The target is a DUF6894 domain-containing protein from Hyphomicrobiales.

Target sequence: MARYYFDLHNGEGPTRDEHGTELKSREDIPKELTRILLDVARDELPAGDRMTIAITVRDESGDPVTVASLVFNNEWLDVLR

Starting minibinder sequence: SSAARRGYGGQLVTVELKRDNVSEDLIEFVREKREDYRKEYEEYKKNEGDEKEIRYMEEFLDYIEMVKELLKEMYEEQKAEEEAEEGEQ

Co-folded model of the target and the binder:
């Protein structure tokens, strides 16, 4: 068991995770990352042409462990005509 | 870190994950999440829900599918690289 911190970046700016989440093993980090990314994407997708969601994972020492992101860009590129 | 992209016209989807974090378990987890959302979508549609919301649900289902396919591509690249390295030993 170890505690990891999932700092969220979306279109409204960074949100630092000050509480953290206890996970049974390091192997649970990718699923937790993906769960958070998909949950945020579900809530955010209706709002706009662009959705950027990024998460930085820190361990108990405050050191970054990994990062993940999802980007959806639905901009029509008329300049390509 | 690793990244995968997919796009047509003005639409791009990018997933950035460290390759060590991509596994068959993760891909199956994403498939299960999509199935859960698909069930919500079908029920909302049967109850004649708002058409604008139905379109959003359909777009999100497509988005999850694109994420899943990108993770599969990343995983297959990872396995191919590991097999090449093991063959060198």
């Amino acid at each position: 068991m170890a505690r990891y911190y999932f700092d969220l970046h979306n279109g409204e700016g960074p949100t630092r995770d000050e509480h953290g989440t206890e996970l049974k093993s390091r192997e649970d980090i990718p699923k937790e990352l993906t769960r958070i990314l998909l949950d945020v994407a579900r809530d955010e997708l209706p709002a706009g042409d662009r959705m950027t969601i990024a998460i930085t994972v820190r361990d108990e020492s405050g050191d970054p462990v990994t990062v993940a992101s999802l980007v959806f860009n639905n901009e029509w590129l008329d300049v390509l005509r | 870190s690793s990244a995968a992209r997919r796009g047509y016209g003005g639409q791009l989807v990018t997933v950035e994950l460290k390759r060590d974090n991509v596994s068959e378990d993760l891909i199956e987890f994403v498939r299960e999440k999509r199935e859960d959302y698909r069930k919500e979508y079908e029920e909302y549609k049967k109850n004649e829900g708002d058409e604008k919301e139905i379109r959003y649900m359909e777009e999100f289902l497509d988005y999850i599918e694109m994420v899943k396919e990108l993770l599969k591509e990343m995983y297959e690249e990872q396995k191919a690289e590991e097999e090449a390295e093991e063959g060198e030993q």

All structures and outcomes described here are computed predictions, plausible but not confirmed by measurement.

The first variant replaces V with Y at position 13, in the binder's second strand, where V13 rests against the target's F72. Following this replacement, the complex is predicted to be less stable. The variant has no reliable placement on the target, so its contacts are unknown, though tyrosine may be too bulky for this spot. The starting design remains the running best.

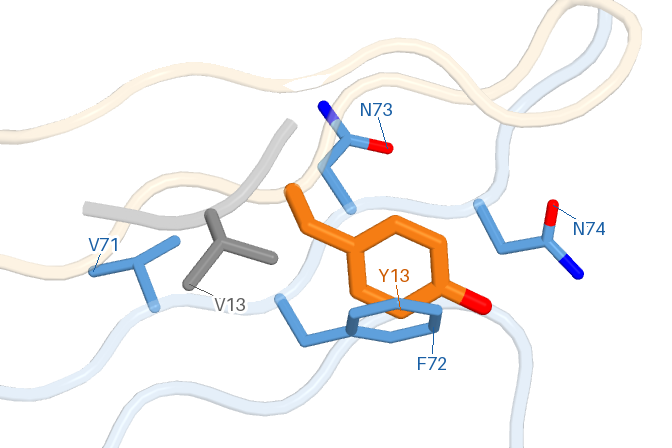
V to Y at position 13, overlaid on the earlier pose, with the old side chain gray, the new one orange and target residues V71, F72, N73 and N74 blue. Dashes in these pictures mark polar contacts in a single prediction; the text goes by what most predictions agree on, which may be fewer bonds.

The next variant combines G to E at position 10, Q to I at 11, D to A at 25 and K to E at 52. The binder's loop residue G10 makes a backbone hydrogen bond with target E75, and strand residue Q11 touches target N74. In the helices, D25 grazes target K31 and K52 has no lasting contact. Together, the replacements make for a far worse predicted binder. No dependable bound arrangement emerges, and the damage cannot be assigned to any single replacement. None is kept.

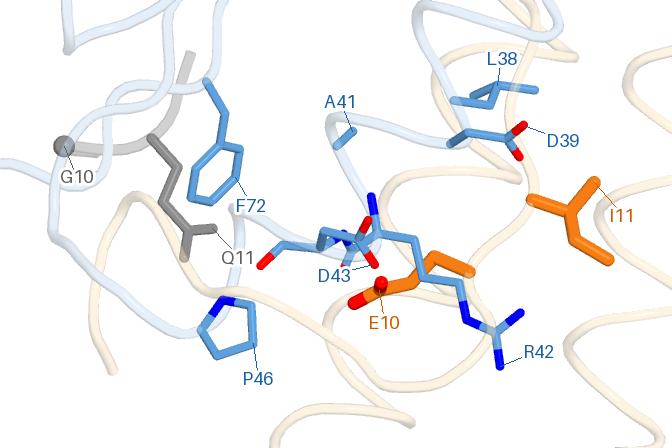
G to E at position 10 and Q to I at 11, overlaid on the earlier pose, with target residues including L38, R42 and F72.

T to F at position 14 alters a strand residue whose backbone pairs with that of target V71. When introduced into this binder, the replacement is expected to impair binding, and it is dropped. The variant's position on the target is uncertain, so contacts offer no explanation. Threonine's small, branched side chain may simply suit this strand better than a large ring.

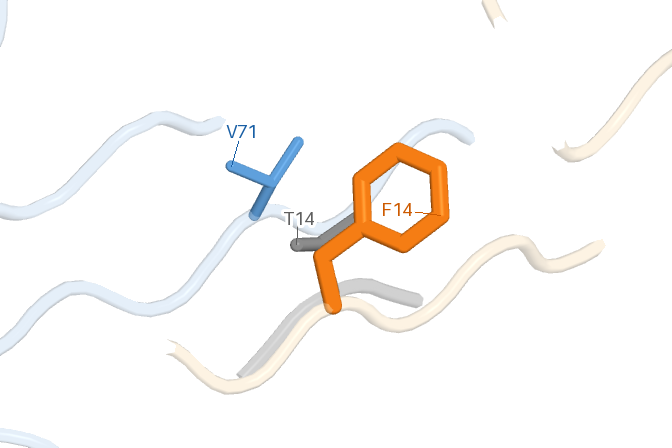
T to F at position 14, beside target V71.

F to V at position 60 falls in the binder's second helix, where F60 nestles among target L38, A41, R42 and L45. Following this replacement, the modelled complex is much less stable, and no convincing pose is found. Valine probably cannot reach across the largely nonpolar helical surface that the ring covers. F60 stays.

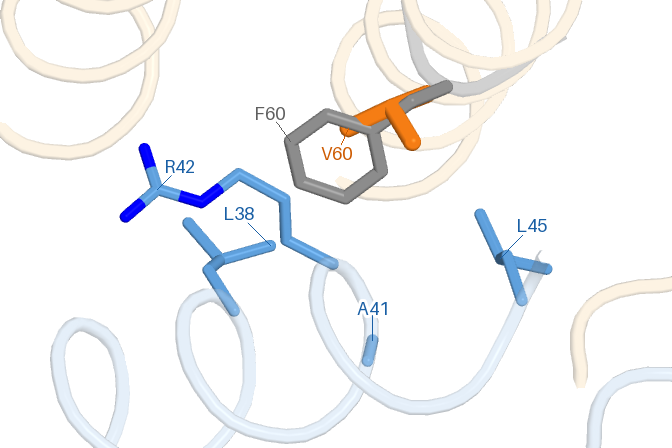
F to V at position 60, with target L38, A41, R42 and L45.

Y to K at position 8 changes a residue in the binder's first strand that has no persistent contact with the target. The replacement makes for a better predicted binder and gives a new running best. K8 makes no lasting contact either, but the pose shifts and the paired strands slide by two residues. Binder L12 now bonds to the backbone of target E75 in place of N73, and binder T14 to target N73 in place of V71. Binder G10 lets go of target E75, while binder Q11 meets target W76. The benefit may come from this new register, although the contacts do not show how lysine brings it about.

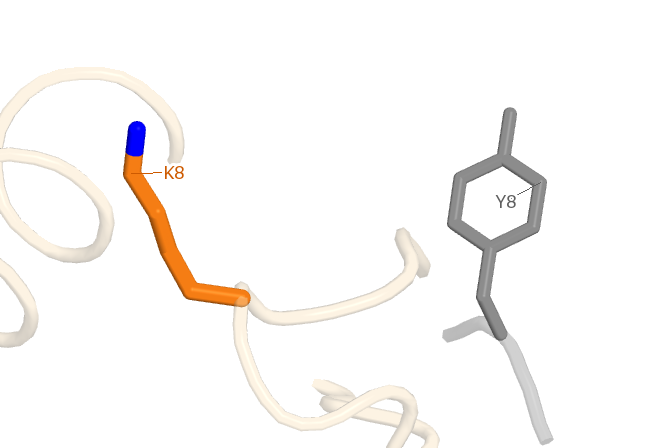
Y to K at position 8, with the old binder overlaid on the new pose and no target residue near enough to draw.

F to V at position 29 lies in the binder's first helix, where F29 lies against target K31 and R35. Introduced into the running best, it is predicted to impair binding. V29 still reaches both and adds target T34, and binder V30 and K33 meet target L38. However, binder R19 loses its hydrogen bonds to target P30 and T34, and binder D25 its salt bridge to target K31. The ring may help set how the helices lie together, and it is retained.

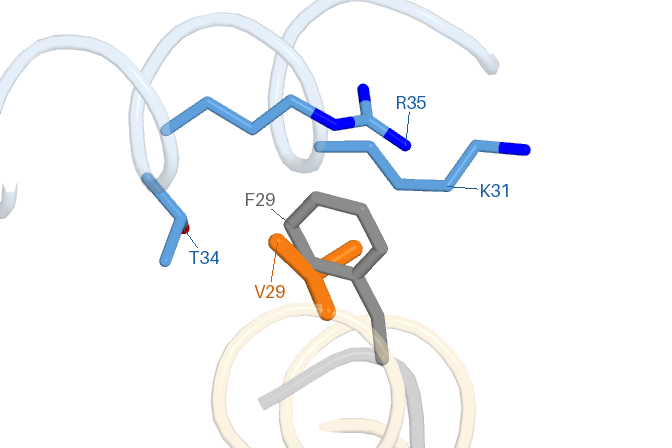
F to V at position 29, with target K31, T34 and R35.

E to L at position 59 changes a residue of the second helix that only brushes target L45. Following this replacement, the complex is computed to be more stable. L59 settles against target L45 and N74, while binder L12 gains contact with target L77 and binder V67 with target F72. Leucine probably suits this nonpolar neighborhood better than a carboxylate, which is costly to remove from water. The replacement is carried forward.

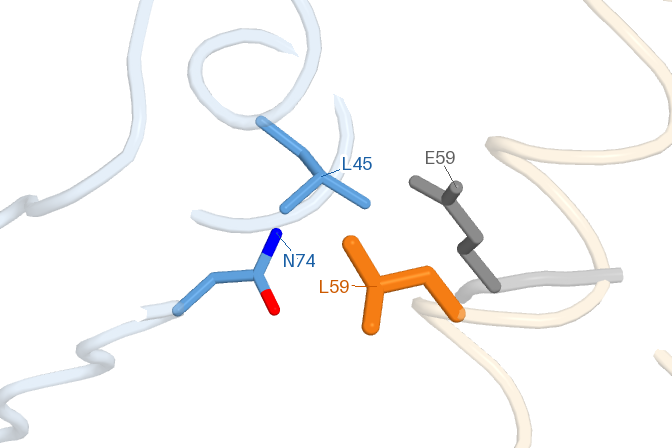
E to L at position 59, with target L45 and N74.

Another variant pairs R to I at position 19 with K to Y at position 33. In a binder loop, R19 hydrogen-bonds to target T34 and touches target A68, while K33, in the first helix, has no steady partner. Against the target, the pair makes for a better predicted binder and joins the running best. I19 fits against target P30, L33 and A68. Binder Y33 leans on target L38 and hydrogen-bonds to the side chain and backbone of target D39. Both plausibly help by covering nonpolar surface, but their contributions cannot be separated.

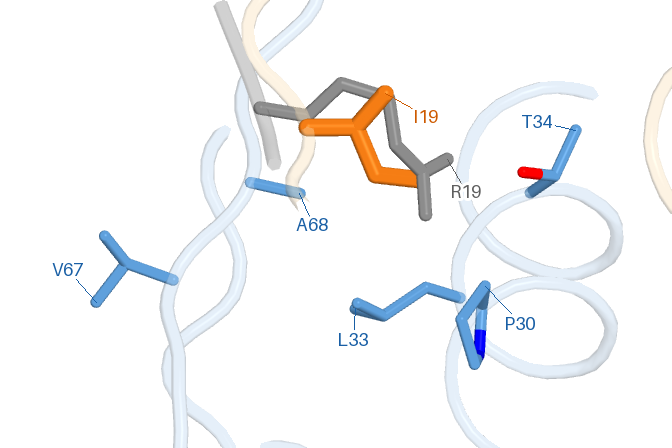
R to I at position 19, with target P30, L33, T34, V67 and A68.

V to L at position 30 comes with Y to W at position 63, one in each binder helix. V30 skims target T34, while Y63 contacts target L45 and F72 and hydrogen-bonds to the backbone of target N73. In this binder, the replacements are expected to impair binding. L30 reaches target T34 and L38, and W63 touches target A41 and F72 but lacks the hydrogen bond. Binder F60 and V67 lose contact with target F72 as binder V13 and L59 gain it. The added bulk at either position may disturb the fit, and neither is kept.

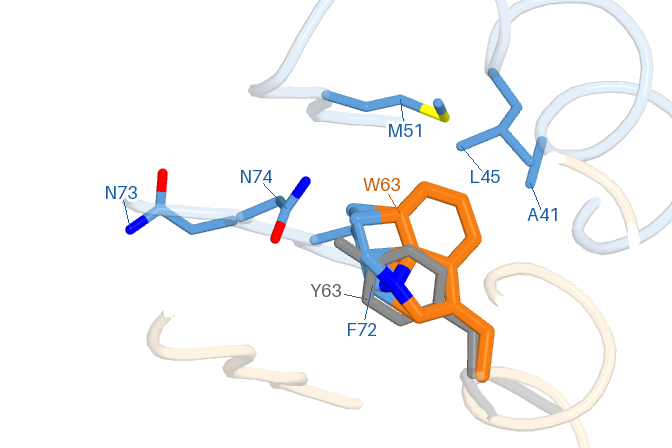
Y to W at position 63, with target residues including A41, L45, F72 and N73.

The following variant carries L to V at position 12, D to R at 25, Y to I at 37 and Y to L at 63. Binder L12 pairs with the backbone of target E75. In the first helix, D25 forms a salt bridge with target K31 and Y37 rests on target R42, while Y63 in the second contacts target L45, F72 and N73. Following these replacements, the predicted complex is more stable, and the variant becomes the running best.

V12 keeps the backbone bond and touches target L77, and L63 holds on to target F72. R25 has no regular partner, and I37 hardly reaches target R42. Binder G10 gains a backbone bond with target L77, and the packing around target F72 passes from binder V15 and F60 to V13 and L59. Valine favors strands, and the longer pairing may outweigh the lost contacts, but no single replacement can take the credit.

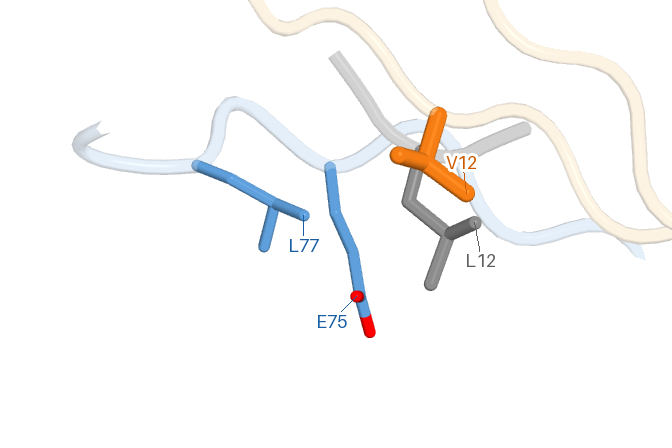
L to V at position 12, with target E75 and L77.

L to M at position 17 affects a strand residue in only light contact with target L37, S69 and L70. The replacement makes for an essentially unchanged binder in the prediction. M17 sits more firmly on target L70, but one flexible nonpolar side chain appears to serve about as well as another. The running best keeps L17.

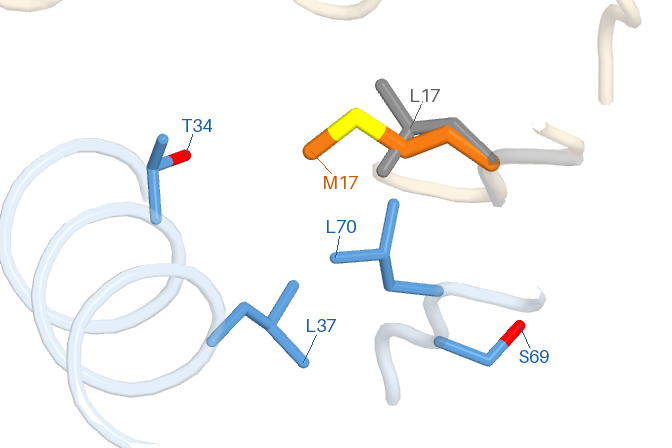
L to M at position 17, with target T34, L37, S69 and L70.

Y to L at position 56 is in the second helix, where Y56 covers target P46. When introduced, it has no appreciable effect on predicted binding. L56 touches target L45 as well as P46, while binder F60 loses target A41. Covering the proline seems not to require an aromatic ring. Y56 stays in place.

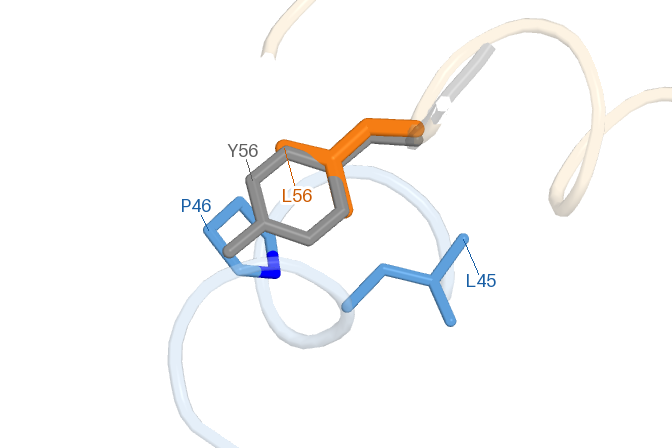
Y to L at position 56, with target L45 and P46.

The next variant has G to N at position 10, Q to N at 11, V to D at 12 and L to F at 17. Binder G10 and V12 pair with the backbones of target L77 and E75, respectively, and V12 also touches L77. Binder Q11 hydrogen-bonds to target N74 and contacts W76, while binder L17 lies loosely by target L37, S69 and L70. Following these replacements, the modelled complex is about equally stable, and the running best is unchanged.

The backbone bonds survive, and N11 keeps glutamine's partners. N10 adds contact with target D78 and F17 presses on target L37 and L70, but D12 brings a negative charge close to target E75. Gains and penalties may cancel, or the backbone pairing may matter more than these side chains.

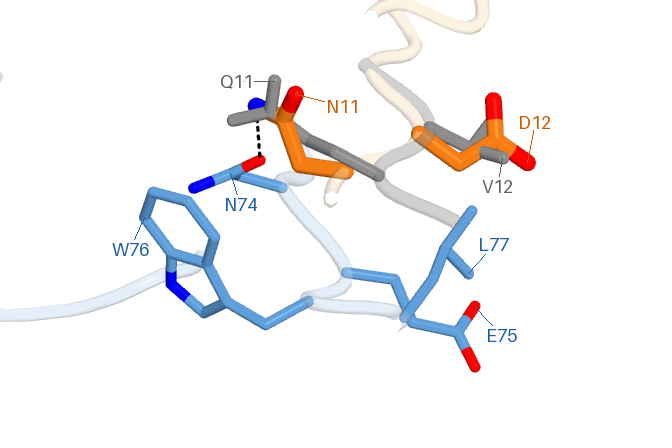
V to D at position 12 and Q to N at 11, with target N74, E75, W76 and L77.

F to S at position 29 is combined with L to F at position 59. Binder F29 lies along target K31 and R35, and binder L59 contacts target L45, F72 and N74. The combination makes for a worse predicted binder and is set aside. F59 keeps the same partners, whereas S29 retains only target K31. Binder Y33 picks up target R35, and binder F60 loses target A41. Loss of the ring at position 29 is a reasonable suspect, given the valine result there, but F59 may also contribute.

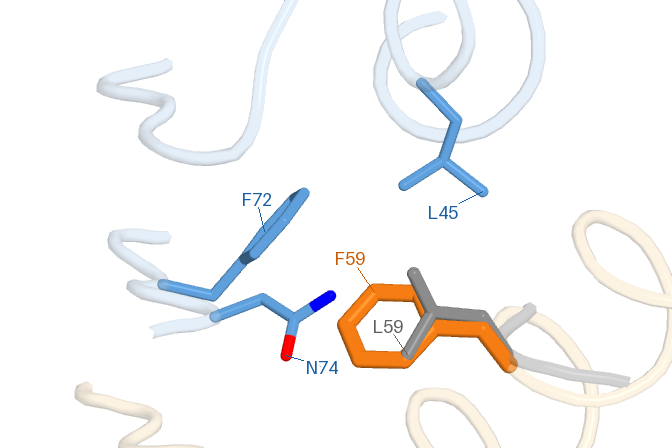
L to F at position 59, with target L45, F72 and N74.

V to I at position 13 returns to the strand residue that rests on target F72. In the running best, it has practically no effect on computed binding and is not adopted. I13 makes the same contact. Unlike the tyrosine tried in the starting design, isoleucine preserves valine's branched, nonpolar character, which probably explains why it is tolerated.

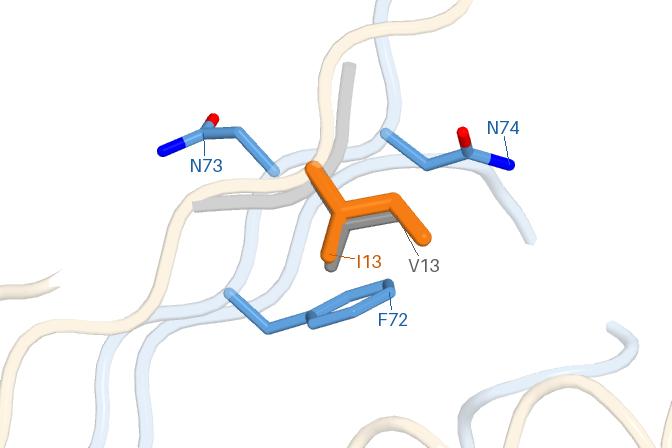
V to I at position 13, with target F72, N73 and N74.

T to N at position 14 accompanies V to W at position 67. Binder T14 hydrogen-bonds to both the backbone and side chain of target N73, while binder V67, in the second helix, just reaches target L38 and L70. Following these replacements, the complex is predicted to be less stable. N14 keeps only the backbone bond, and W67 spreads across target T34, L37, L38 and L70. The lost hydrogen bond, asparagine's weaker preference for strands or crowding by tryptophan could each be responsible. Neither replacement is carried forward.

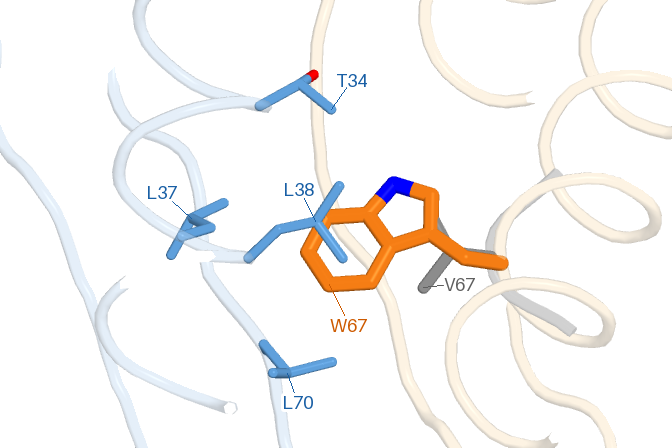
V to W at binder position 67, with target T34, L37, L38 and L70.

Y to F at position 56 removes the hydroxyl from the ring that lies on target P46. This makes for a binder of about the same predicted strength. F56 maintains the proline contact, suggesting, as leucine does, that the hydroxyl contributes little. The running best still carries Y56.

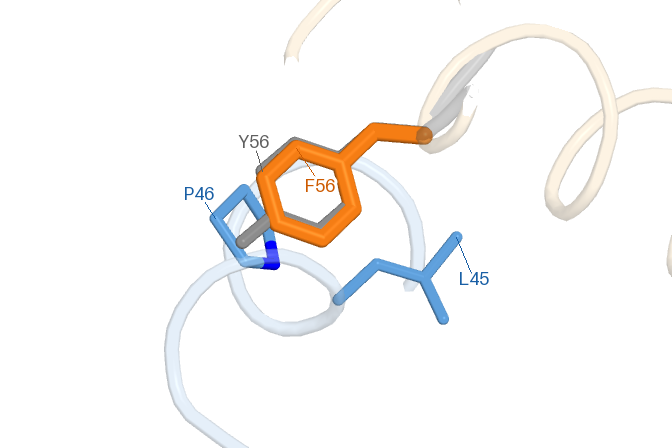
Y to F at position 56, with target L45 and P46.

Q to L at position 11 changes the strand residue that hydrogen-bonds to target N74 and leans on target W76. When introduced, it leaves expected binding about the same. L11 trades those contacts for a backbone bond with target E75, and binder R55 and L59 take up contact with target W76. Meanwhile, binder V13 and L59 lose target F72, and binder F60 loses target L45. These exchanges appear to balance, and Q11 is retained.

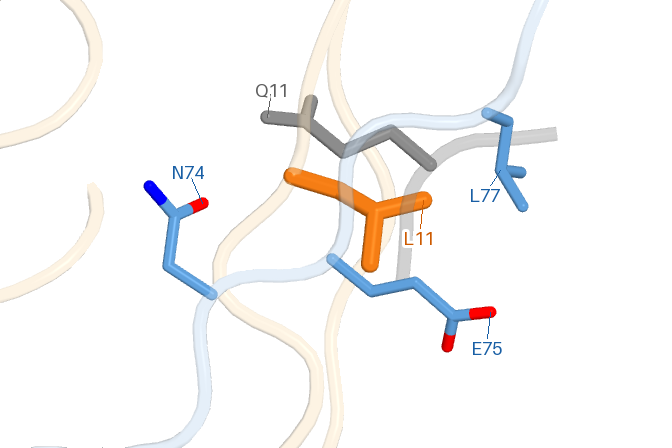
Q to L at position 11, with the old binder overlaid on the new pose beside target N74, E75 and L77.

The best design overall carries Y to K at position 8, L to V at 12, R to I at 19, D to R at 25, K to Y at 33, Y to I at 37, E to L at 59 and Y to L at 63. It is predicted to bind far better than the starting design, and its interface is modelled with confidence.

Final sequence: SSAARRGKGGQVVTVELKIDNVSERLIEFVREYREDIRKEYEEYKKNEGDEKEIRYMELFLDLIEMVKELLKEMYEEQKAEEEAEEGEQ

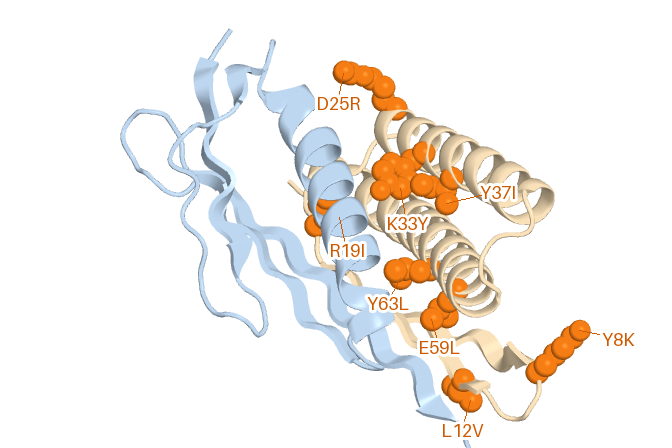
The whole final complex, with the target pale blue, the binder pale orange and the side chains that differ from the start as orange spheres.

For this target, the predictions favor a binder that extends its sheet and covers the neighboring helix. Binder positions 10, 12, 14, 16 and 18 pair through their backbones with target L77, E75, N73, V71 and S69. Along that stretch, valine or isoleucine suits position 13 against target F72, and threonine suits position 14, where it also bonds to the side chain of target N73. In the final design, positions 10 to 12 and 17 accept some variety.

The predictions also favor nonpolar side chains beside that strand. Binder F60 covers target L38, A41, R42 and L45, and leucine is preferred to glutamate at position 59. Binder L63 on target F72, I19 near target P30, L33 and A68, and Y33 on target L38 and D39 all belong to favored combinations, though none is tested alone. Position 29 does best with phenylalanine against target K31 and R35, whereas tyrosine, phenylalanine or leucine serves at position 56 over target P46. Binder L26 and I64 add packing and binder E40 forms a salt bridge with target R42, but these are never varied.

The predictions argue against shrinking F29 or F60 and against large rings at positions 13 and 14. Less certainly, they disfavor tryptophan at 63 or 67: a side chain that touches more of the target does not necessarily improve predicted binding.